The target is an N-acetylmuramoyl-L-alanine amidase from Bacillota.

Target sequence: MSLANNSYIVEIKEAHIMWGEYHPSRHSHSRREIYGEGYIQIPSDVAYKFNIFNSNNPFGISARYYCTSYDSYYDGWLLAQGNQSNPIYAKQFAEEGNLKGIGDWYDYVGATAGDYVKVVFTPQNHIIIEHSIDRFSFHI

Starting minibinder: MPRTAREIIEELLRLLRENPRISPSVKDRAAALLHEFWEVGGYRELEGYSEEDIEIIRRFQDQADDPQAEIDEEALEDQIAFLERLLRR

In silico complex, binder last:
Amino acid sequence: MSLANNSYIVEIKEAHIMWGEYHPSRHSHSRREIYGEGYIQIPSDVAYKFNIFNSNNPFGISARYYCTSYDSYYDGWLLAQGNQSNPIYAKQFAEEGNLKGIGDWYDYVGATAGDYVKVVFTPQNHIIIEHSIDRFSFHI
Amino acid sequence: MPRTAREIIEELLRLLRENPRISPSVKDRAAALLHEFWEVGGYRELEGYSEEDIEIIRRFQDQADDPQAEIDEEALEDQIAFLERLLRR
């Protein structure tokens, strides 16, 4: 919590919702409730501005964020994760130990590519998330 | 001596203006300049801009960072205009 105004909005892209595979089951095969893995992007400007370090950061700083959603469906722990090209800063939030957690939330709220997520940081690495079809309709 | 955020924007702007067709090597260099920009606190230069404006640099960076993507003409034109605005304060 290093800044007074601490939120960001990011557009949802197809890769964010379908990070893993989606397989319509048989029981239909095509309507099954199996959802892909999902994540929330952390753009570079946000990661650097808020010092969102990845889980492998060299400083020993926690990358765990307690997360709740405005709609009350999501309640869990997210891990800020990076990739091999940036050893310090994170590129995404995904549920710790459960790559389907955020994907389940996307399905619950009916998120599709082109929609938006707002992320609000509160003290002590706590975040609140909300989905919207446009960037002007957020409550948080 | 490390470059300032402003010096990096000036270099990036020059690179993009001089290369109206972005080759893979220019794309890689633009991505590296943006990474350096963030490292020196360049996010402070974005204070006061709308989310719509900030999306311009994000879209450009997403294309620049993706080895499978090309920088499209609109993203390039918008980025050049945005960098010019940043330098004018």

All structures and binding effects described here are computed predictions, not measurements.

## Design 1: W38F

What happens when W38, in the binder's second helix, becomes phenylalanine?

Result: The edit is predicted to be severely damaging. W38 lies against target S44, D45 and Y48, whereas the F38 variant has no reliable bound pose. Phenylalanine is aromatic too, but its smaller ring probably cannot cover this patch as tryptophan does.

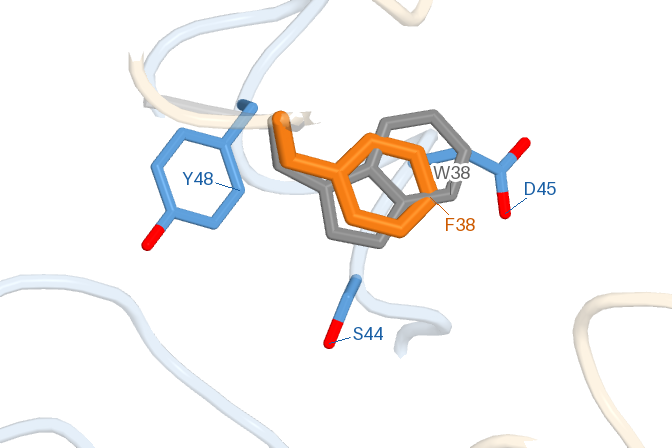
W38F beside target S44, D45 and Y48, with the old side chain in gray, the new one in orange and target residues in blue. These views use one predicted model apiece and draw its polar contacts as dashes; the text counts only contacts that most of the models share.

## Design 2: Y43I

Can isoleucine stand in for Y43 in the binder's third helix?

Result: This is a far poorer predicted binder than the current lead. Y43 rests on target Y48 and K49, and with isoleucine the binder's placement becomes uncertain. A flat ring may suit the neighboring tyrosine and long lysine chain better than a short, branched group.

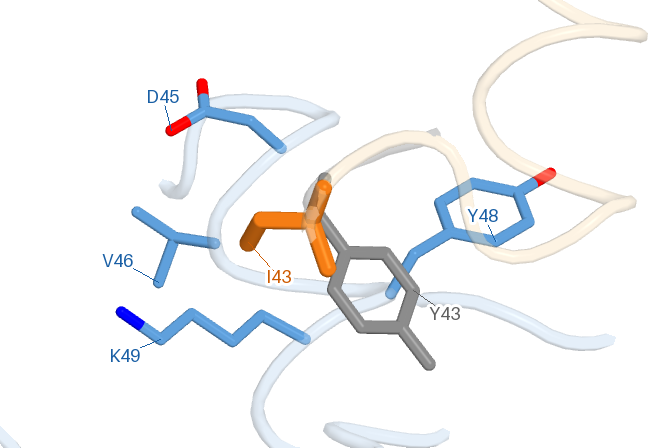
Y43I overlaid on the earlier pose, with target D45, V46, Y48 and K49.

## Design 3: Y43G

How does the binder fare with glycine at the same position?

Result: Y43G is computed to be highly unfavorable. Nothing remains of the side chain that met target Y48 and K49, and no dependable pose emerges. Glycine can also weaken a helix, but loss of the tyrosine's packing would explain both results here.

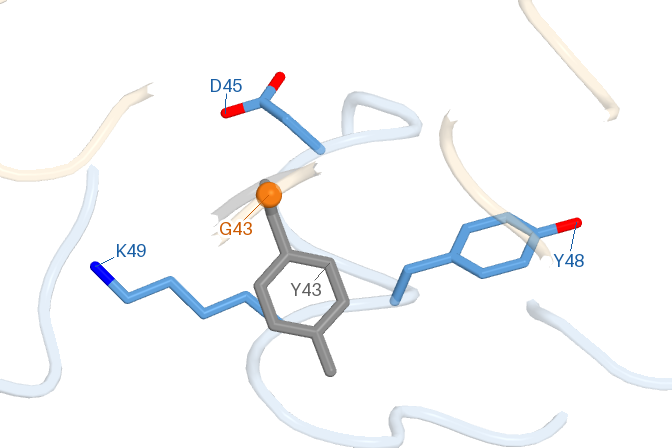
Y43G overlaid on the earlier pose, with target D45, Y48 and K49.

## Design 4: R58Y

What does tyrosine do in place of R58, in the binder's fourth helix?

Result: It is predicted to destabilize the complex greatly. R58 hydrogen-bonds to the backbone of target I9, packs against P43 and forms a salt bridge with D45. The variant cannot be placed with confidence, plausibly because tyrosine lacks arginine's positive charge and its spread of hydrogen-bond donors.

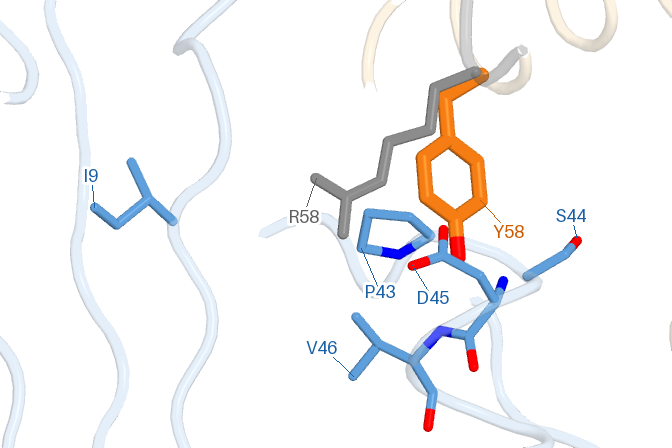
R58Y overlaid on the earlier pose, with target I9, P43, S44, D45 and V46.

## Design 5: L46I

Does it matter if L46, in the binder's third helix, becomes its isomer isoleucine?

Result: The swap is predicted to be strongly deleterious. L46 only grazes target D45, yet the variant has no trustworthy pose. So light a contact does not explain the loss; branching nearer the backbone may disturb the helix.

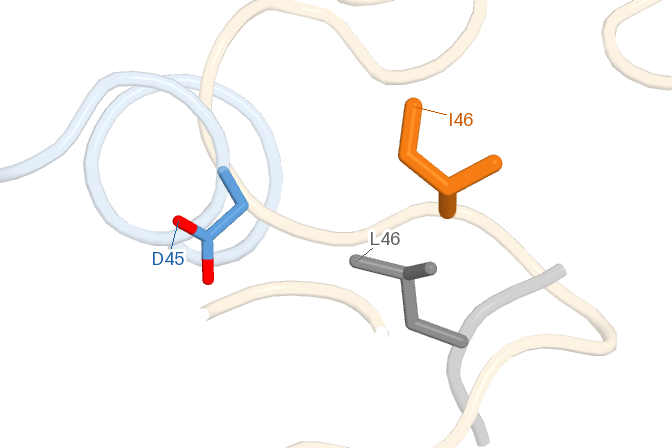
L46I overlaid on the earlier pose, with target D45.

## Design 6: L46A

What about a small alanine at binder position 46?

Result: L46A is also a much poorer predicted binder. The light touch of leucine on target D45 gives way to an uncertain pose. Alanine favors helices, so helix preference alone cannot account for both outcomes, and leucine's bulk may matter too.

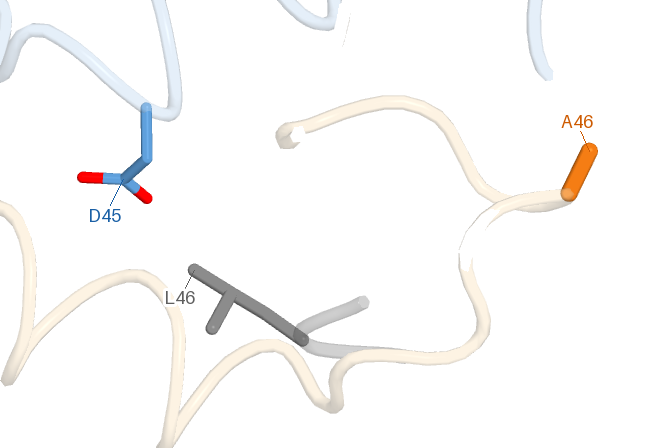
L46A overlaid on the earlier pose, with target D45.

## Design 7: L46H

How does a polar ring, histidine, do in place of binder L46?

Result: The edit is computed to be very unfavorable. Histidine could in principle hydrogen-bond to target D45, but no convincing complex is obtained. Taken together, the replacements suggest that leucine's particular nonpolar shape supports this part of the binder. The current lead is still the starting design.

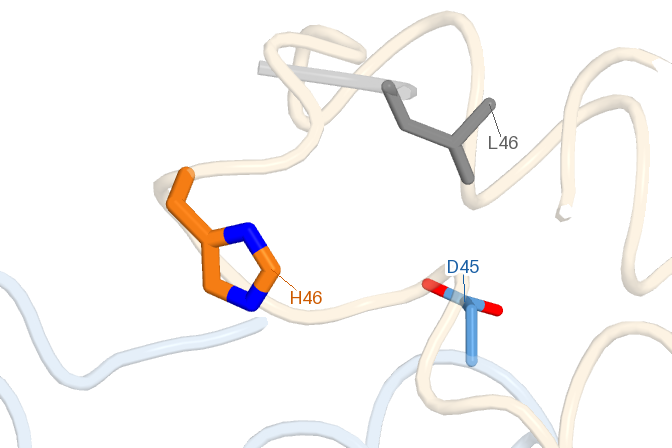
L46H overlaid on the earlier pose, with target D45.

## Design 8: E52A

What follows from trimming E52, in the binder's fourth helix, to alanine?

Result: The change is predicted to be neutral and is not kept. Glutamate and alanine both just brush target R135. Despite the opposite charges of E52 and R135, their pairing seems to contribute little.

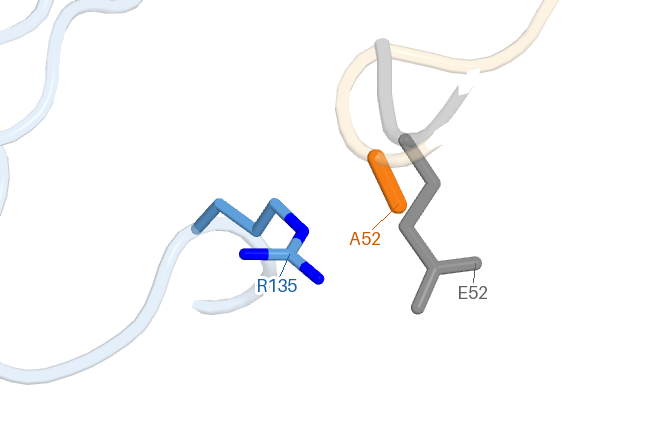
E52A beside target R135.

## Design 9: M1P

What is the effect of proline in place of M1, at the binder's N-terminus?

Result: M1P is predicted to be advantageous, and this design becomes the current lead. Neither residue keeps a steady contact with the target, so the interface does not explain the gain. Proline may act indirectly by stiffening the end of the chain.

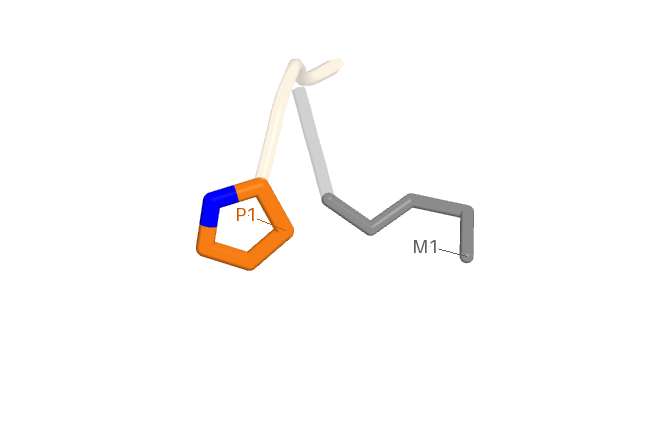
M1P, with no target residue near enough to show.

## Design 10: Q68Y

How does tyrosine compare with Q68, in a binder loop?

Result: The edit is predicted to be tolerated, without benefit, and is not carried forward. Glutamine has no lasting target contact, while tyrosine just reaches target S25. That touch is apparently too slight to matter.

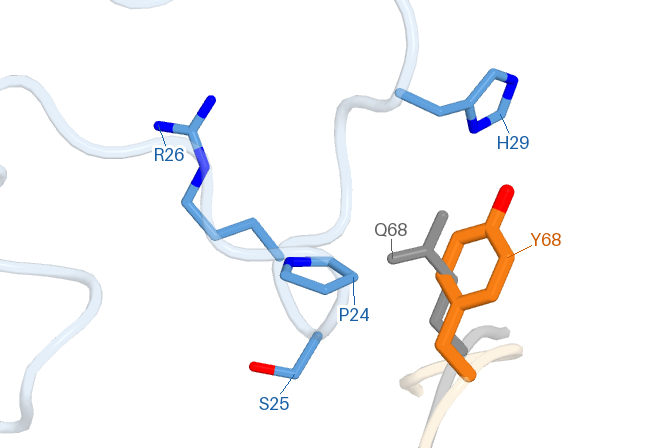
Q68Y near target P24, S25, R26 and H29.

## Design 11: R58Y

Does R58Y behave differently in a binder that now carries M1P?

Result: Once again it is predicted to be severely damaging. Arginine's links to target I9, P43 and D45 are replaced by an unreliable pose. The repeat supports the inference that this site needs a long, positively charged hydrogen-bond donor.

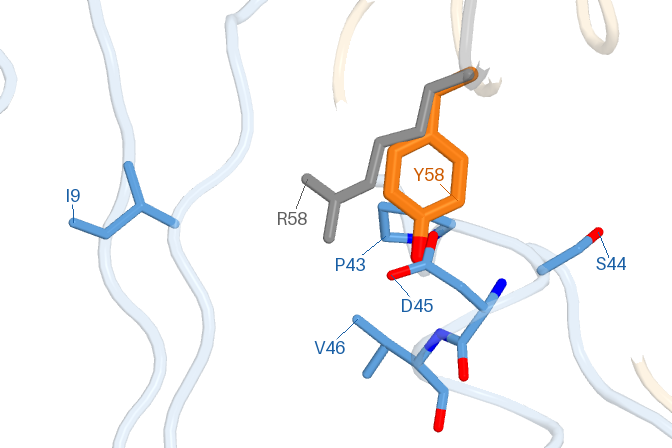
R58Y overlaid on the earlier pose, with target I9, P43, S44, D45 and V46.

## Design 12: Y49F

What happens when binder Y49, in the loop before the fourth helix, loses its hydroxyl to become phenylalanine?

Result: This is a better predicted binder, so Y49F joins M1P in the current lead. Neither ring contacts the target consistently, which leaves the gain unexplained. The more hydrophobic ring might settle better against the binder itself.

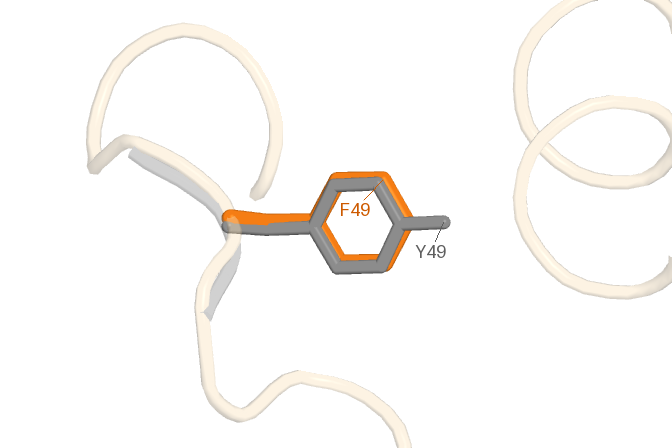
Y49F, with no target residue within drawing range.

## Design 13: E51L

How does leucine fare in place of E51, near the start of the binder's fourth helix?

Result: E51L is predicted to destabilize the complex substantially. E51 packs against target I9, and leucine might seem a natural partner for that nonpolar residue. Yet the variant's pose is uncertain, and the original contact does not reveal why.

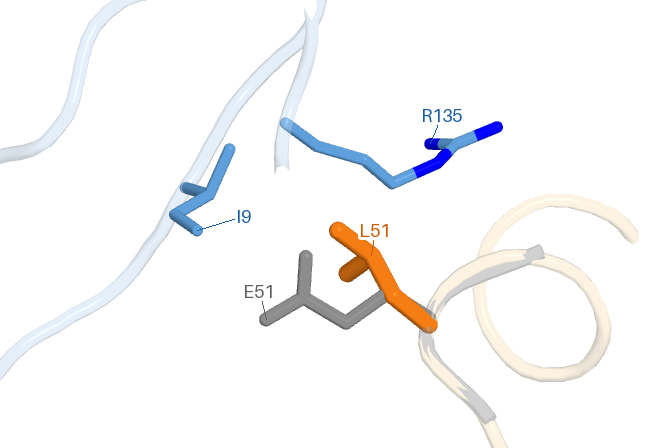
E51L overlaid on the earlier pose, with target I9 and R135.

## Design 14: D66S

What does serine do in place of D66, in a binder loop?

Result: The edit is computed to make little difference, and D66 stays. Neither side chain holds on to the target, so the negative charge here appears dispensable.

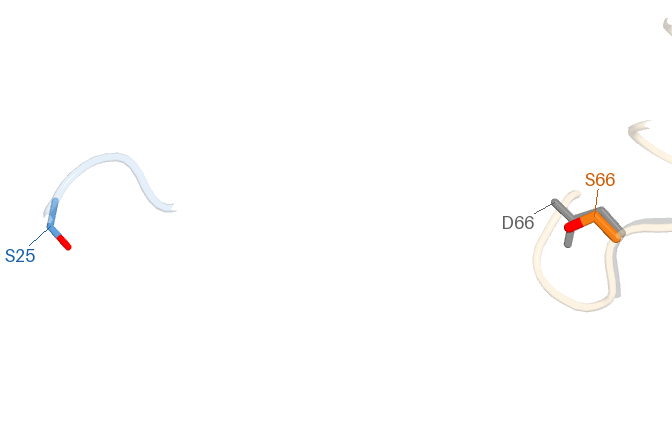
D66S near target S25.

## Design 15: Q61D

What comes of replacing Q61, in the binder's fourth helix, with the shorter, charged aspartate?

Result: Q61D is predicted to be beneficial and enters the current lead alongside M1P and Y49F. Like glutamine, aspartate hydrogen-bonds to target S44, and its carboxylate may be a stronger, less mobile acceptor. Elsewhere, binder E51 gains packing against target R135, so a small shift in fit may also contribute.

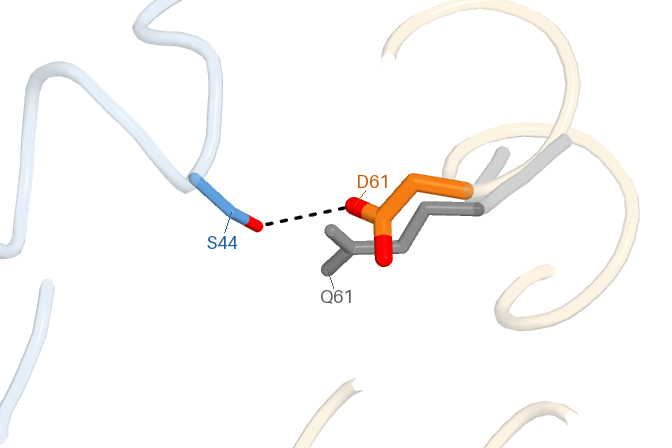
Q61D beside target S44.

## Design 16: E51P

What happens with proline at binder position 51?

Result: E51P is predicted to be neutral and is not adopted. Glutamate packs against target I9 and R135, while proline retains only R135. Helices often accept proline in their first turn. Neither the charge nor the I9 contact seems essential here, so the earlier leucine result may reflect its shape, although that design also lacked Q61D.

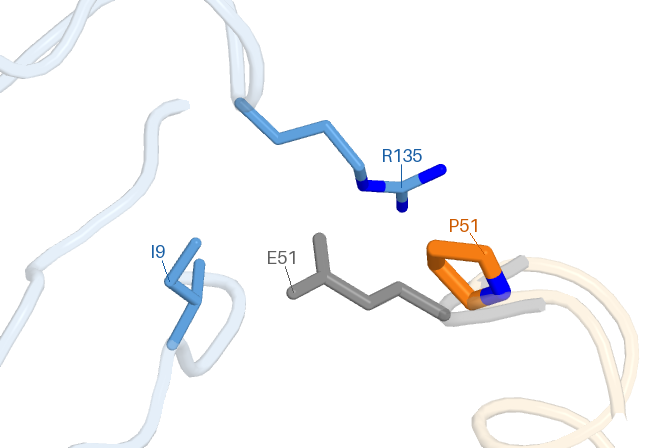
E51P beside target I9 and R135.

## The overall best design

Design 15, carrying M1P, Y49F and Q61D, is a far better predicted binder than the starting design, and its interface is modelled with confidence.

Final sequence: PPRTAREIIEELLRLLRENPRISPSVKDRAAALLHEFWEVGGYRELEGFSEEDIEIIRRFDDQADDPQAEIDEEALEDQIAFLERLLRR

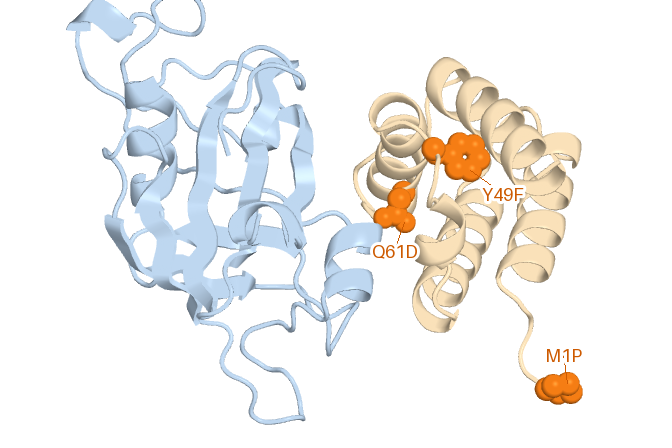
The final complex, with the target in pale blue, the binder in pale orange and the side chains changed from the start as orange spheres.

## What this target wants

The predictions favor large aromatics against the target helix spanning S44 to K49. Binder W38 covers target S44, D45 and Y48, and binder Y43 covers target D45, Y48 and K49. Beside them, binder L46 packs on target D45 and accepts none of the replacements tried.

On the binder's fourth helix, the predictions favor arginine at 58, reaching target D45, P43 and the I9 backbone, and aspartate at 61, bonding to target S44. In the final model, binder D62 also pairs with target K13 and Q41, and binder D65 with target K91. Binder E55 sits near the like-charged target E11. These last positions were not varied, so their importance is untested.

Away from the interface, proline at binder position 1 and phenylalanine at 49 are favored, while the edits at 52, 66 and 68 change little. The predictions argue against shrinking the binder's aromatics at 38 and 43, replacing R58 or L46, or putting leucine at 51. Even a conservative swap or a lightly contacting residue can carry a large predicted cost.